# Side chains at a minibinder interface

The target is an Apple domain-containing protein from Tigriopus californicus.

Target sequence: MDHINMKADVLLLWLFFWFHDVMAQKGLQCFVPGECLDSQILGAMPTNSSRECWRYCQSVTGCTWFTFYKDSQVCTPLSGCLRLSNEKCQDNCISGEEECPEVQCGVHGRCYGALEGIRKVANAKECASMCRHRDECFWNTYDPEHESCMMTNDCPLLDRSCSNCSSSERDDGCQHR

Starting minibinder: QKLKDYPGDVYIPFSFNGGPPQRFFVPDVHKWSDEELKKLKKFLLYFRDVRGVEVPQKYLDAL

Predicted starting complex, target first:
Amino acid sequence: MDHINMKADVLLLWLFFWFHDVMAQKGLQCFVPGECLDSQILGAMPTNSSRECWRYCQSVTGCTWFTFYKDSQVCTPLSGCLRLSNEKCQDNCISGEEECPEVQCGVHGRCYGALEGIRKVANAKECASMCRHRDECFWNTYDPEHESCMMTNDCPLLDRSCSNCSSSERDDGCQHR
Amino acid sequence: QKLKDYPGDVYIPFSFNGGPPQRFFVPDVHKWSDEELKKLKKFLLYFRDVRGVEVPQKYLDAL
């Protein structure tokens, strides 16, 4: 047994706990791929987006989760979500908790996050669309001066010094607004 | 007979295999557009064919 590795093991345990604590602080699941299985379905309502589905859930007594079906544009408010599964939906389903915050669409500034890609685009709508088709894109920034779309995994810093930049979370409702 | 001819809310019964009976609450169905009704049919077919629920055929025929 090598006692020199005891310091490395303690450091690895500290990094594991820190990482686990950070991930646990994200408790809410908001607009994620998949559908809720084994949950009571409270209704079926046509909505134009997953964001509208979330808003409909706000108005339904007992709704704590929603699942939005993209191909049919039907919103299902749910009393809960016992198991989230993407096995049968593939890219068709978006689910989330009722308590999720209002998604940020078209906010002023440049998002500096984990870079997934940069592409030339003509407008913010194309930038948002490109982000929706990339599995690891969760934020997009359109810069009209450079006609560029910067796609990132997260947005820990929104730099408002870019006077004409517009950033959005990945959300199919943002393209509609 | 079409579902849009019903004068209000519709509850569409369904059940998972071996599970309790449930209902899709469909509010104000007479106000839904033809496009929305086609999409509702697509939704019900997903549940029948993919999720394996029993949806009474009369509702599918009415859409």
């Amino acid at each position: 047994m090598d006692h020199i590795n005891m310091k490395a093991d303690v450091l690895l345990l500290w990094l594991f706990f820190w990482f686990h604590d950070v991930m646990a602080q994200k408790g809410l699941q908001c607009f994620v791929p998949g559908e809720c299985l084994d949950s009571q379905i409270l209704g079926a309502m046509p909505t134009n987006s997953s964001r509208e589905c979330w808003r409909y859930c706000q108005s339904v007594t007992g709704c704590t989760w929603f699942t939005f079906y993209k191909d049919s544009q039907v919103c299902t408010p749910l009393s809960g979500c016992l198991r989230l599964s993407n096995e049968k939906c593939q890219d068709n389903c978006i689910s989330g908790e009722e308590e999720c915050p209002e998604v940020q669409c078209g906010v002023h500034g440049r998002c500096y996050g984990a870079l997934e890609g940069i592409r030339k685009v003509a407008n913010a709508k194309e930038c948002a669309s490109m982000c929706r088709h990339r599995d690891e894109c969760f934020w997009n920034t359109y810069d009209p001066e450079h006609e560029s779309c910067m796609m990132t995994n997260d947005c820990p810093l929104l730099d408002r010094s870019c006077s004409n930049c517009s950033s959005s979370e990945r959300d199919d409702g943002c393209q509609h607004r | 007979q079409k579902l849009k001819d019903y004068p209000g809310d519709v509850y569409i019964p369904f059940s998972f295999n071996g599970g309790p009976p449930q209902r899709f609450f469909v509010p104000d169905v007479h106000k839904w557009s033809d496009e929305e009704l086609k999409k509702l049919k697509k939704f019900l077919l997903y549940f029948r064919d993919v999720r394996g629920v029993e949806v009474p055929q009369k509702y599918l025929d009415a859409l």

All structures and binding changes described here are computed predictions, not laboratory measurements.

## Helix 1 and strand 1

Trial 1 makes Lys42Ser in the binder's helix 1, where the lysine rests against target Asp71. The variant is predicted to stick as well as the starting design. Serine finds no lasting contact, although binder Phe14 now meets target Ile41, so the lysine seems dispensable. The starting design remains the template, the best design so far, on which each trial builds.

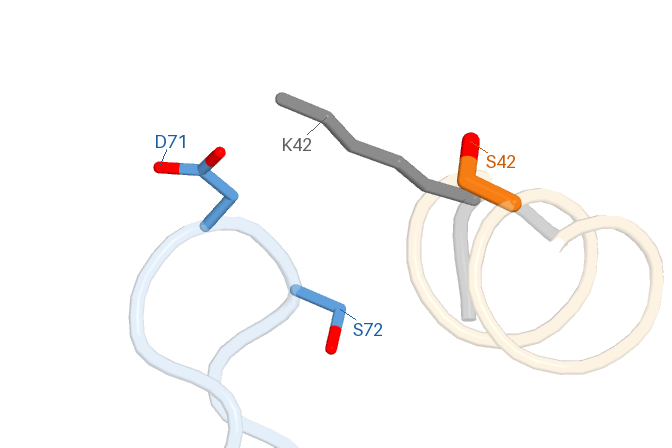
Lys42Ser, with the old side chain in gray, the new one in orange, and target Asp71 and Ser72 in blue. Only one of the repeated predictions is pictured each time, with dashes for its possible hydrogen bonds; the text goes by what most predictions agree on, which may be fewer bonds.

Trial 2 makes Phe14Gln in strand 1, replacing a ring that only grazes target Ile41. The binder is expected to grip about as tightly as the template, which is kept. Glutamine also grazes Ile41, and binder Gln22 gains contact with target Gln40. So marginal a contact apparently needs no aromatic ring.

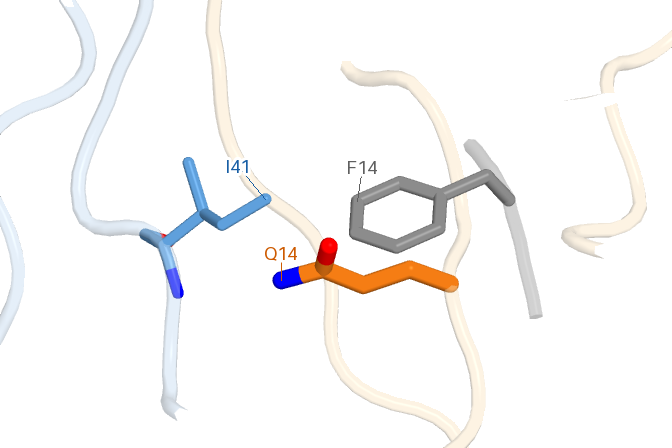
Phe14Gln beside target Ile41.

Trial 3, Arg51Trp, replaces a helix residue that lies against target Glu35 and Leu37 and forms a salt bridge with the glutamate. The predicted outcome is a large loss, and the substitution is dropped. The variant cannot be placed reliably on the target, so its contacts are unknown. Plausibly, a rigid, neutral indole cannot replace the charge pairing.

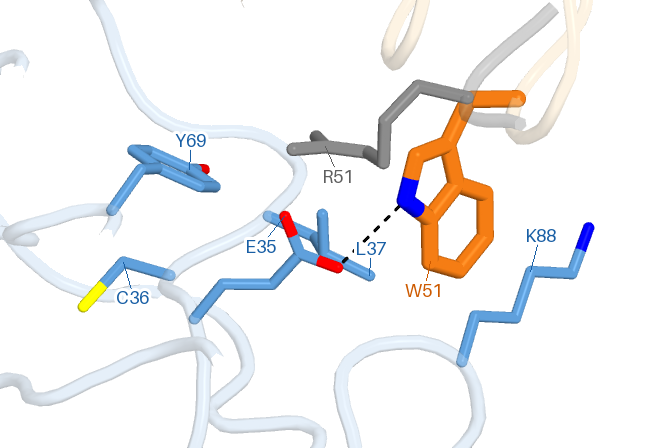
Arg51Trp with target Glu35, Cys36, Leu37, Tyr69 and Lys88.

## Strand 2 and the aromatic face of the helix

Trial 4 combines Arg23Pro and Phe24Met in strand 2. The arginine brushes target Ile41, while the phenylalanine presses against it. Binding is predicted to be better, and both substitutions enter the template.

Met24 reaches target Gly43 and Ala44 as well as Ile41. Binder Phe25, already hydrogen-bonded backbone to backbone with target Ala44, adds a similar bond to target Leu42. Binder Phe14 settles against Ile41, and binder Lys42 forms a salt bridge with target Asp71. Flexible methionine may let the strand sit closer, and proline may steady it, but this trial cannot separate their effects.

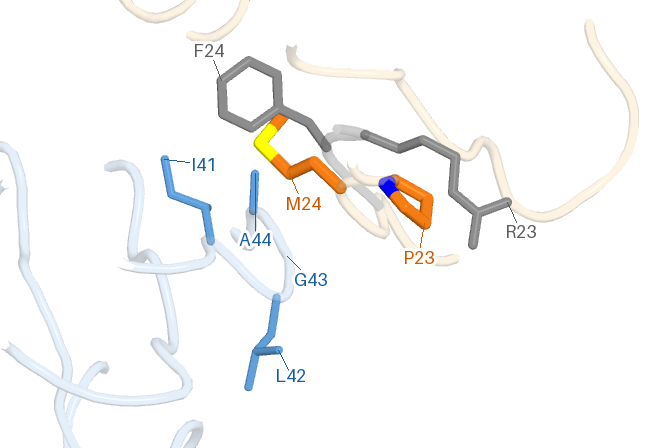
Arg23Pro and Phe24Met along target Ile41, Leu42, Gly43 and Ala44.

Trial 5 pairs Phe43Ile with Phe47Met in the helix. Phe43 covers target Tyr69, Val74 and Thr76, and Phe47 spans target Ile41 and Tyr69. The variant ranks far below the template for predicted binding and is set aside. No dependable bound arrangement emerges. Both replacements are hydrophobic, which suggests that shape also matters at one or both positions.

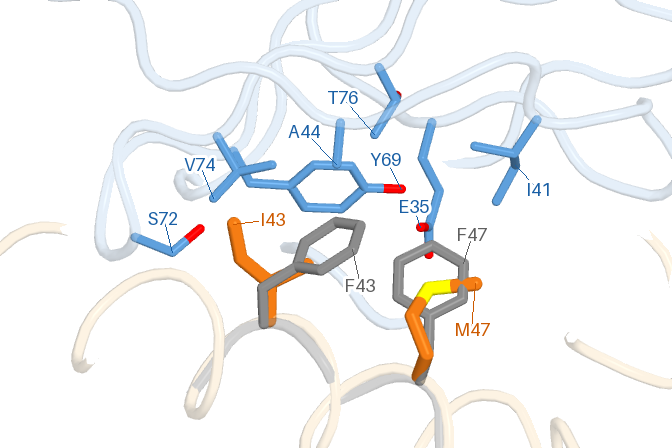
Phe43Ile and Phe47Met, laid onto the template's pose, with target Ile41, Tyr69, Val74 and Thr76.

Trial 6, Phe25Arg, changes the strand residue whose backbone bonds to target Leu42 and Ala44. The modelled complex is tighter, and Arg25 joins the template. Both backbone bonds persist, as such bonds need no particular side chain, while binder Lys42 loses its salt bridge to target Asp71. These contacts do not explain the gain.

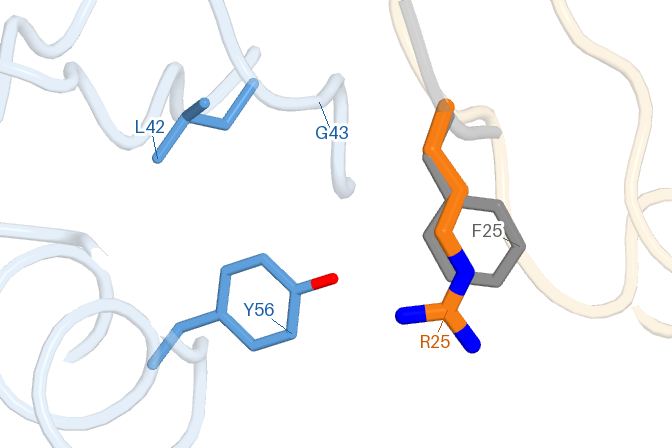
Phe25Arg with target Leu42, Gly43 and Tyr56.

## Along the helix

Trial 7 makes Phe47Leu and Val50Lys. The ring contacts target Ile41 and Tyr69, and the valine leans on target Lys88. This binder is predicted to stick as well as the template, which stays unchanged. Leu47 keeps only Ile41, and Lys50 makes a backbone hydrogen bond with Lys88. Binder Arg51 gains contact with target Leu37 and a hydrogen bond to Tyr69, perhaps making up for the lost packing.

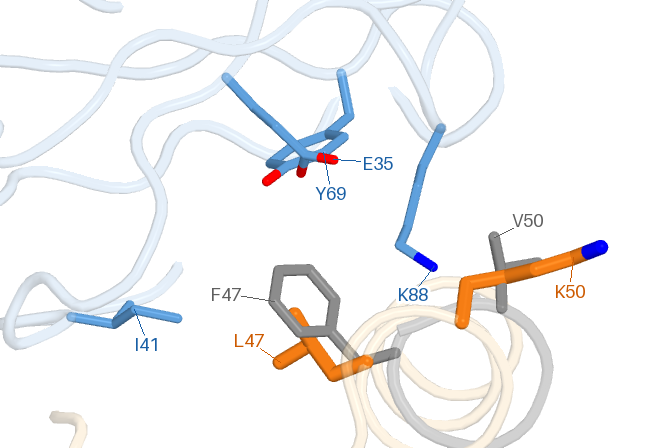
Phe47Leu and Val50Lys with target Glu35, Ile41, Tyr69 and Lys88.

Trial 8 makes Val50Lys alone, again replacing the valine against target Lys88. The expected grip is looser, so valine stays. Lys50 hardly reaches Lys88, and lost packing or repulsion between like charges may be responsible. Comparison with trial 7 suggests that Leu47 offsets this cost.

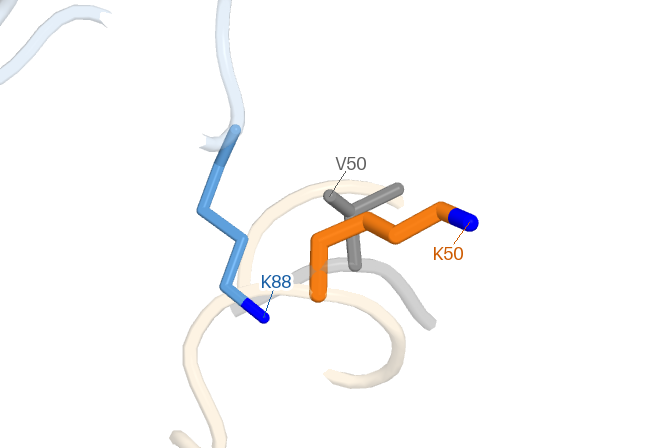
Val50Lys beside target Lys88.

Trial 9 joins Lys39Thr to Phe47Trp. Binder Lys39 touches target Ser72 and hydrogen-bonds to target Gln73, while Phe47 sits on target Ile41 and Tyr69. The computed outcome is a large loss, and neither substitution is kept. The binder's placement becomes uncertain. Threonine may be too short to reach Gln73, tryptophan too bulky for its site, or both.

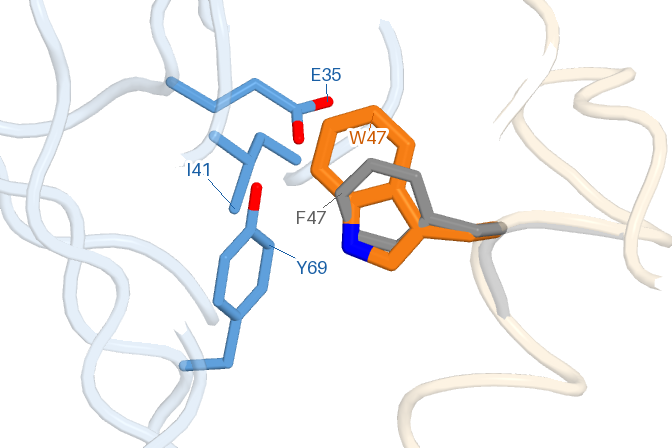
Phe47Trp, laid onto the template's pose, with target Glu35, Ile41 and Tyr69.

## Facing the target loops around Gly43 and Asp71

Trial 10, Met24Arg, replaces the strand side chain lying across target Ile41, Gly43 and Ala44. Binding is predicted to be far poorer, so methionine stays. There is no trustworthy complex to inspect, but burying a charge against this nonpolar patch would probably be costly.

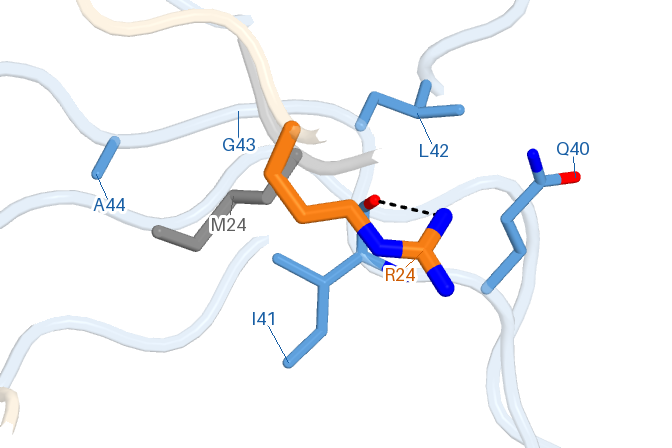
Met24Arg along target Gln40 to Ala44.

Trial 11 makes Lys42Ile, where the template's lysine only skims target Asp71. The variant ranks about level for predicted binding and is not adopted. Isoleucine skims target Ser72 instead, consistent with a peripheral position that contributes little.

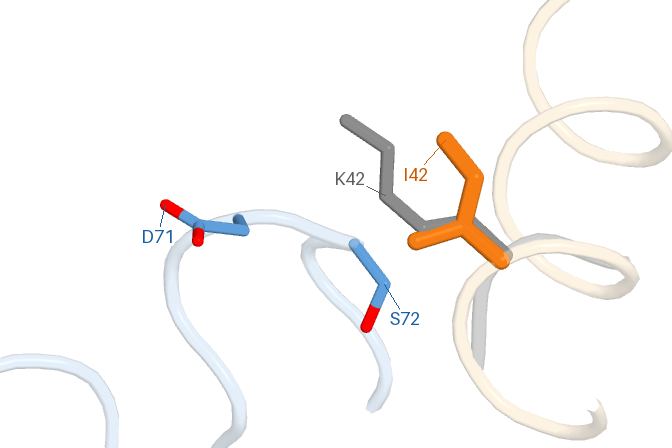
Lys42Ile near target Asp71 and Ser72.

Trial 12 combines Val26Lys, at a strand residue in faint contact with target Ala44, and Phe43Glu, at the ring covering target Tyr69, Val74 and Thr76. The complex is predicted to be much looser, and the template stands. The new contacts cannot be assigned. Glutamate would remove aromatic packing and bring negative charge near target Asp71, although Lys26 may share the blame.

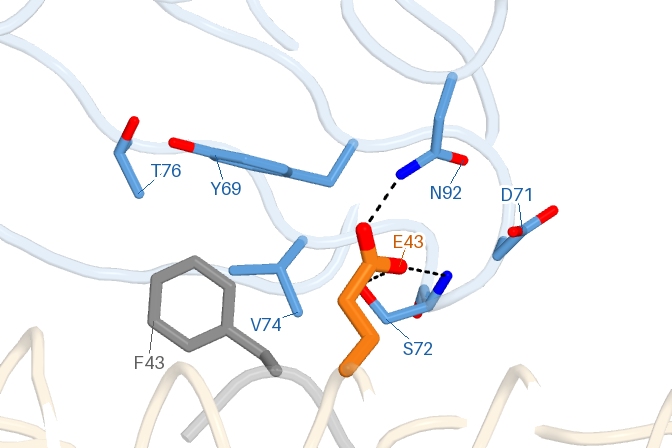
Phe43Glu with target Tyr69, Asp71, Val74 and Thr76.

Trial 13 makes Lys42Tyr and Phe47His, changing the lysine that skims target Asp71 and the ring spanning target Ile41 and Tyr69. This binder is predicted to stick far worse and is discarded.

Tyr42 only brushes target Asp71 and Ser72. His47 touches and hydrogen-bonds to Tyr69 but loses Ile41. Elsewhere, binder Asn17 bonds to target Asp38, binder Arg51 meets target Leu37, and binder Trp32 leaves target Ala44. Since position 42 tolerates serine and isoleucine, the polar histidine is the likelier cause, though it is not tested alone.

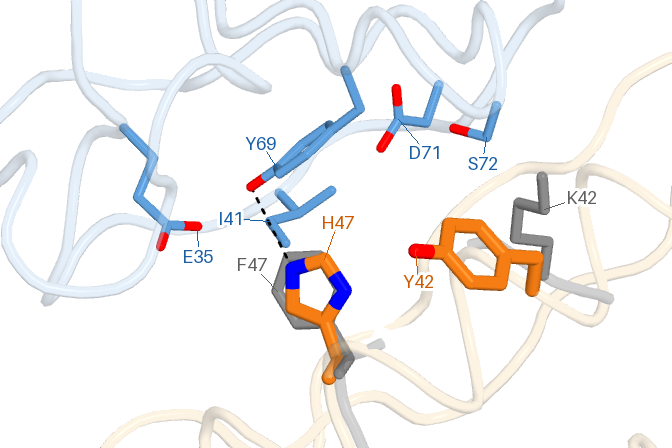
Lys42Tyr and Phe47His with target Ile41, Tyr69, Asp71 and Ser72.

Trial 14 pairs Lys39Glu with Val50Lys, altering the contacts with target Ser72 and Gln73 and with target Lys88, respectively. The expected grip is far looser, and the pair is dropped. No reliable binding geometry is found. Val50Lys alone costs less, which implicates Glu39, perhaps because it cannot donate a hydrogen bond as lysine does and is repelled by target Asp71.

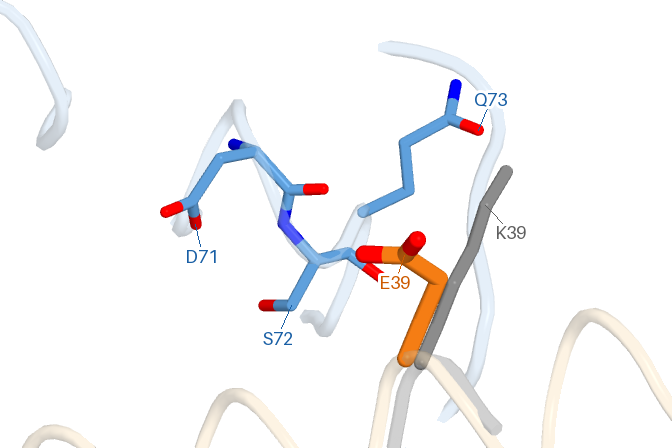
Lys39Glu, laid onto the template's pose, with target Asp71, Ser72 and Gln73.

Trial 15 makes Pro23Ala and Lys42Leu. The proline lightly touches target Ile41 and Leu42, as the lysine does target Asp71. The predicted outcome is a loss, so the template is retained.

Ala23 keeps the light contacts, and the new leucine has no stable partner. Binder Gln22 bonds to the backbone of target Ile41 and binder Arg51 meets target Leu37, but binder Met24 loses its packing against target Ile41 and Ala44. Proline's restricted backbone may help position its neighbour, although the paired substitution leaves this uncertain.

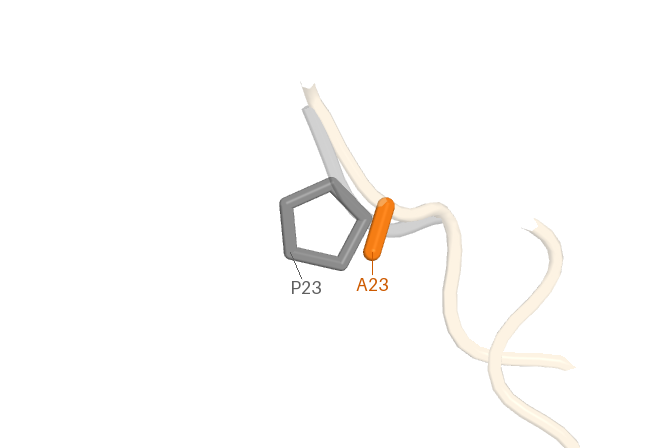
Pro23Ala, with no target residue close enough to be drawn.

## The binder's loop and strands

Trial 16, His30Asn, changes a loop residue with no persistent target contact. Binding is expected to be comparable, and the template keeps histidine. Asparagine finds no partner either, which probably accounts for the indifference.

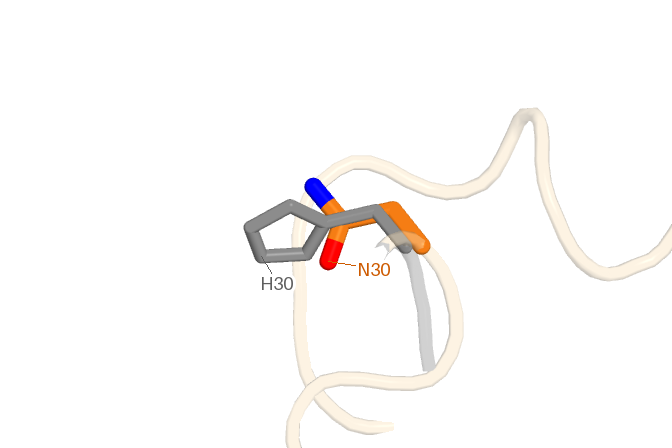
His30Asn, with no target residue near enough to show.

Trial 17 makes Phe14Leu and Met24Leu. Both old side chains rest on target Ile41, and the methionine also covers target Gly43 and Ala44. The variant ranks higher for predicted binding and becomes the template.

Leu24 covers the same patch, while Leu14 has no lasting contact. Binder Lys39 now packs against target Gln73, binder Lys42 bonds to the backbone of target Asp71, and binder Arg51 meets target Leu37. Binder Arg25 loses its bond to target Leu42, and binder Trp32 leaves Ala44. Leucine may fill the patch with less loss of flexibility than methionine, but neither substitution can be credited alone.

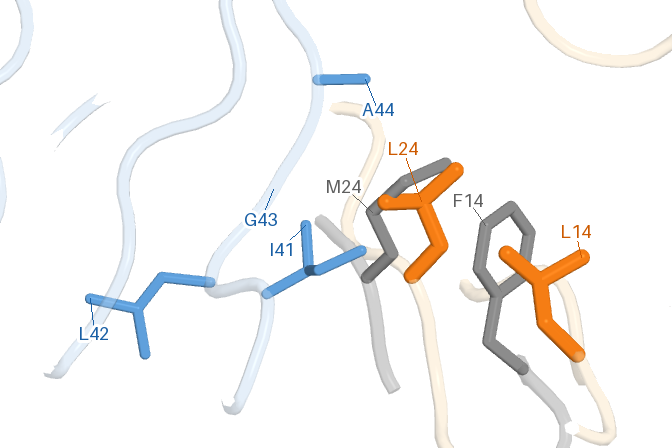
Phe14Leu and Met24Leu with target Ile41, Leu42, Gly43 and Ala44.

## The helix at target Glu35

Trial 18, Arg51Tyr, replaces the arginine that touches target Leu37 and pairs with target Glu35. The modelled complex is much looser, so arginine stays. Tyrosine hydrogen-bonds to Glu35 and lies against it, Leu37 and target Lys88. Binder Trp32 regains target Ala44, but binder Lys39 loses packing against target Gln73, and binder Lys42 loses its bond to target Asp71 and its contact with target Ser72. As with tryptophan, a neutral ring seems a poor substitute for the salt bridge.

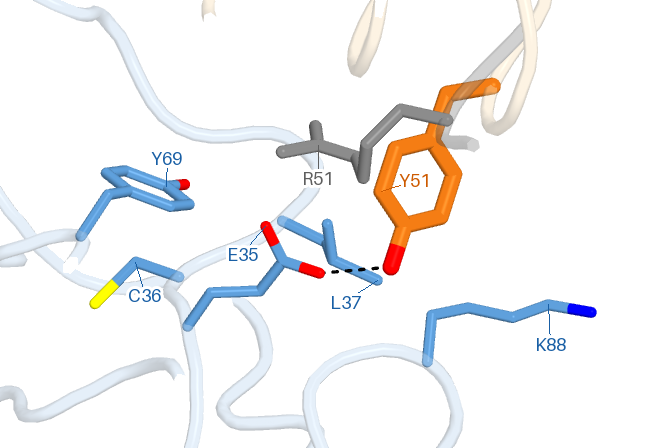
Arg51Tyr with target Glu35, Cys36, Leu37, Tyr69 and Lys88.

## The whole interface

The best design in the series comes from trial 17 and differs from the start by Phe14Leu, Arg23Pro, Phe24Leu and Phe25Arg. Its predicted binding is far better than the start's, and its interface is modelled with confidence.

Final sequence: QKLKDYPGDVYIPLSFNGGPPQPLRVPDVHKWSDEELKKLKKFLLYFRDVRGVEVPQKYLDAL

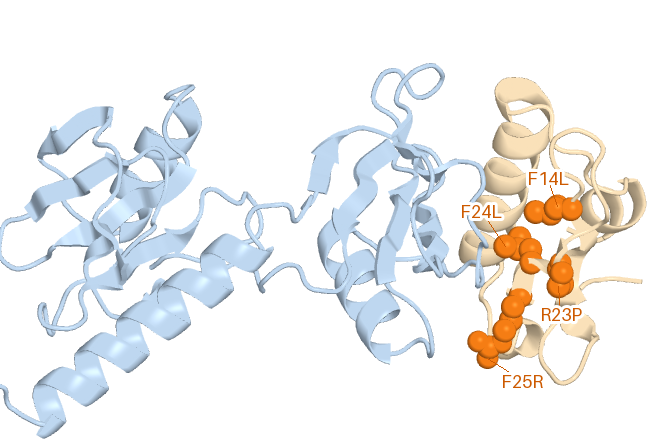
The final complex, with the target in pale blue, the binder in pale orange, and side chains that differ from the start as orange spheres.

On the binder's strand 2, the predictions favor a nonpolar, aliphatic side chain at position 24 against target Ile41, Gly43 and Ala44, with proline before it. Position 25 binds through its backbone, although arginine fares better there than phenylalanine.

On the binder's helix, they favor Lys39 at target Gln73, Phe43 over target Tyr69, Val74 and Thr76, and a moderately sized hydrophobic residue at 47 against target Ile41. They also favor Val50 beside target Lys88 and a positively charged Arg51 paired with target Glu35. Binder Tyr46 bonds to Glu35 too, and binder Pro27 and Trp32 rest on target Met45, but these are never varied.

Binder positions 14, 30 and 42 tolerate the single substitutions tried. The predictions argue against positive charge at 24 or 50 and neutral aromatics at 51. Less directly, the paired substitutions warn against negative charge at 39, losing the ring at 43, and polar or oversized rings at 47.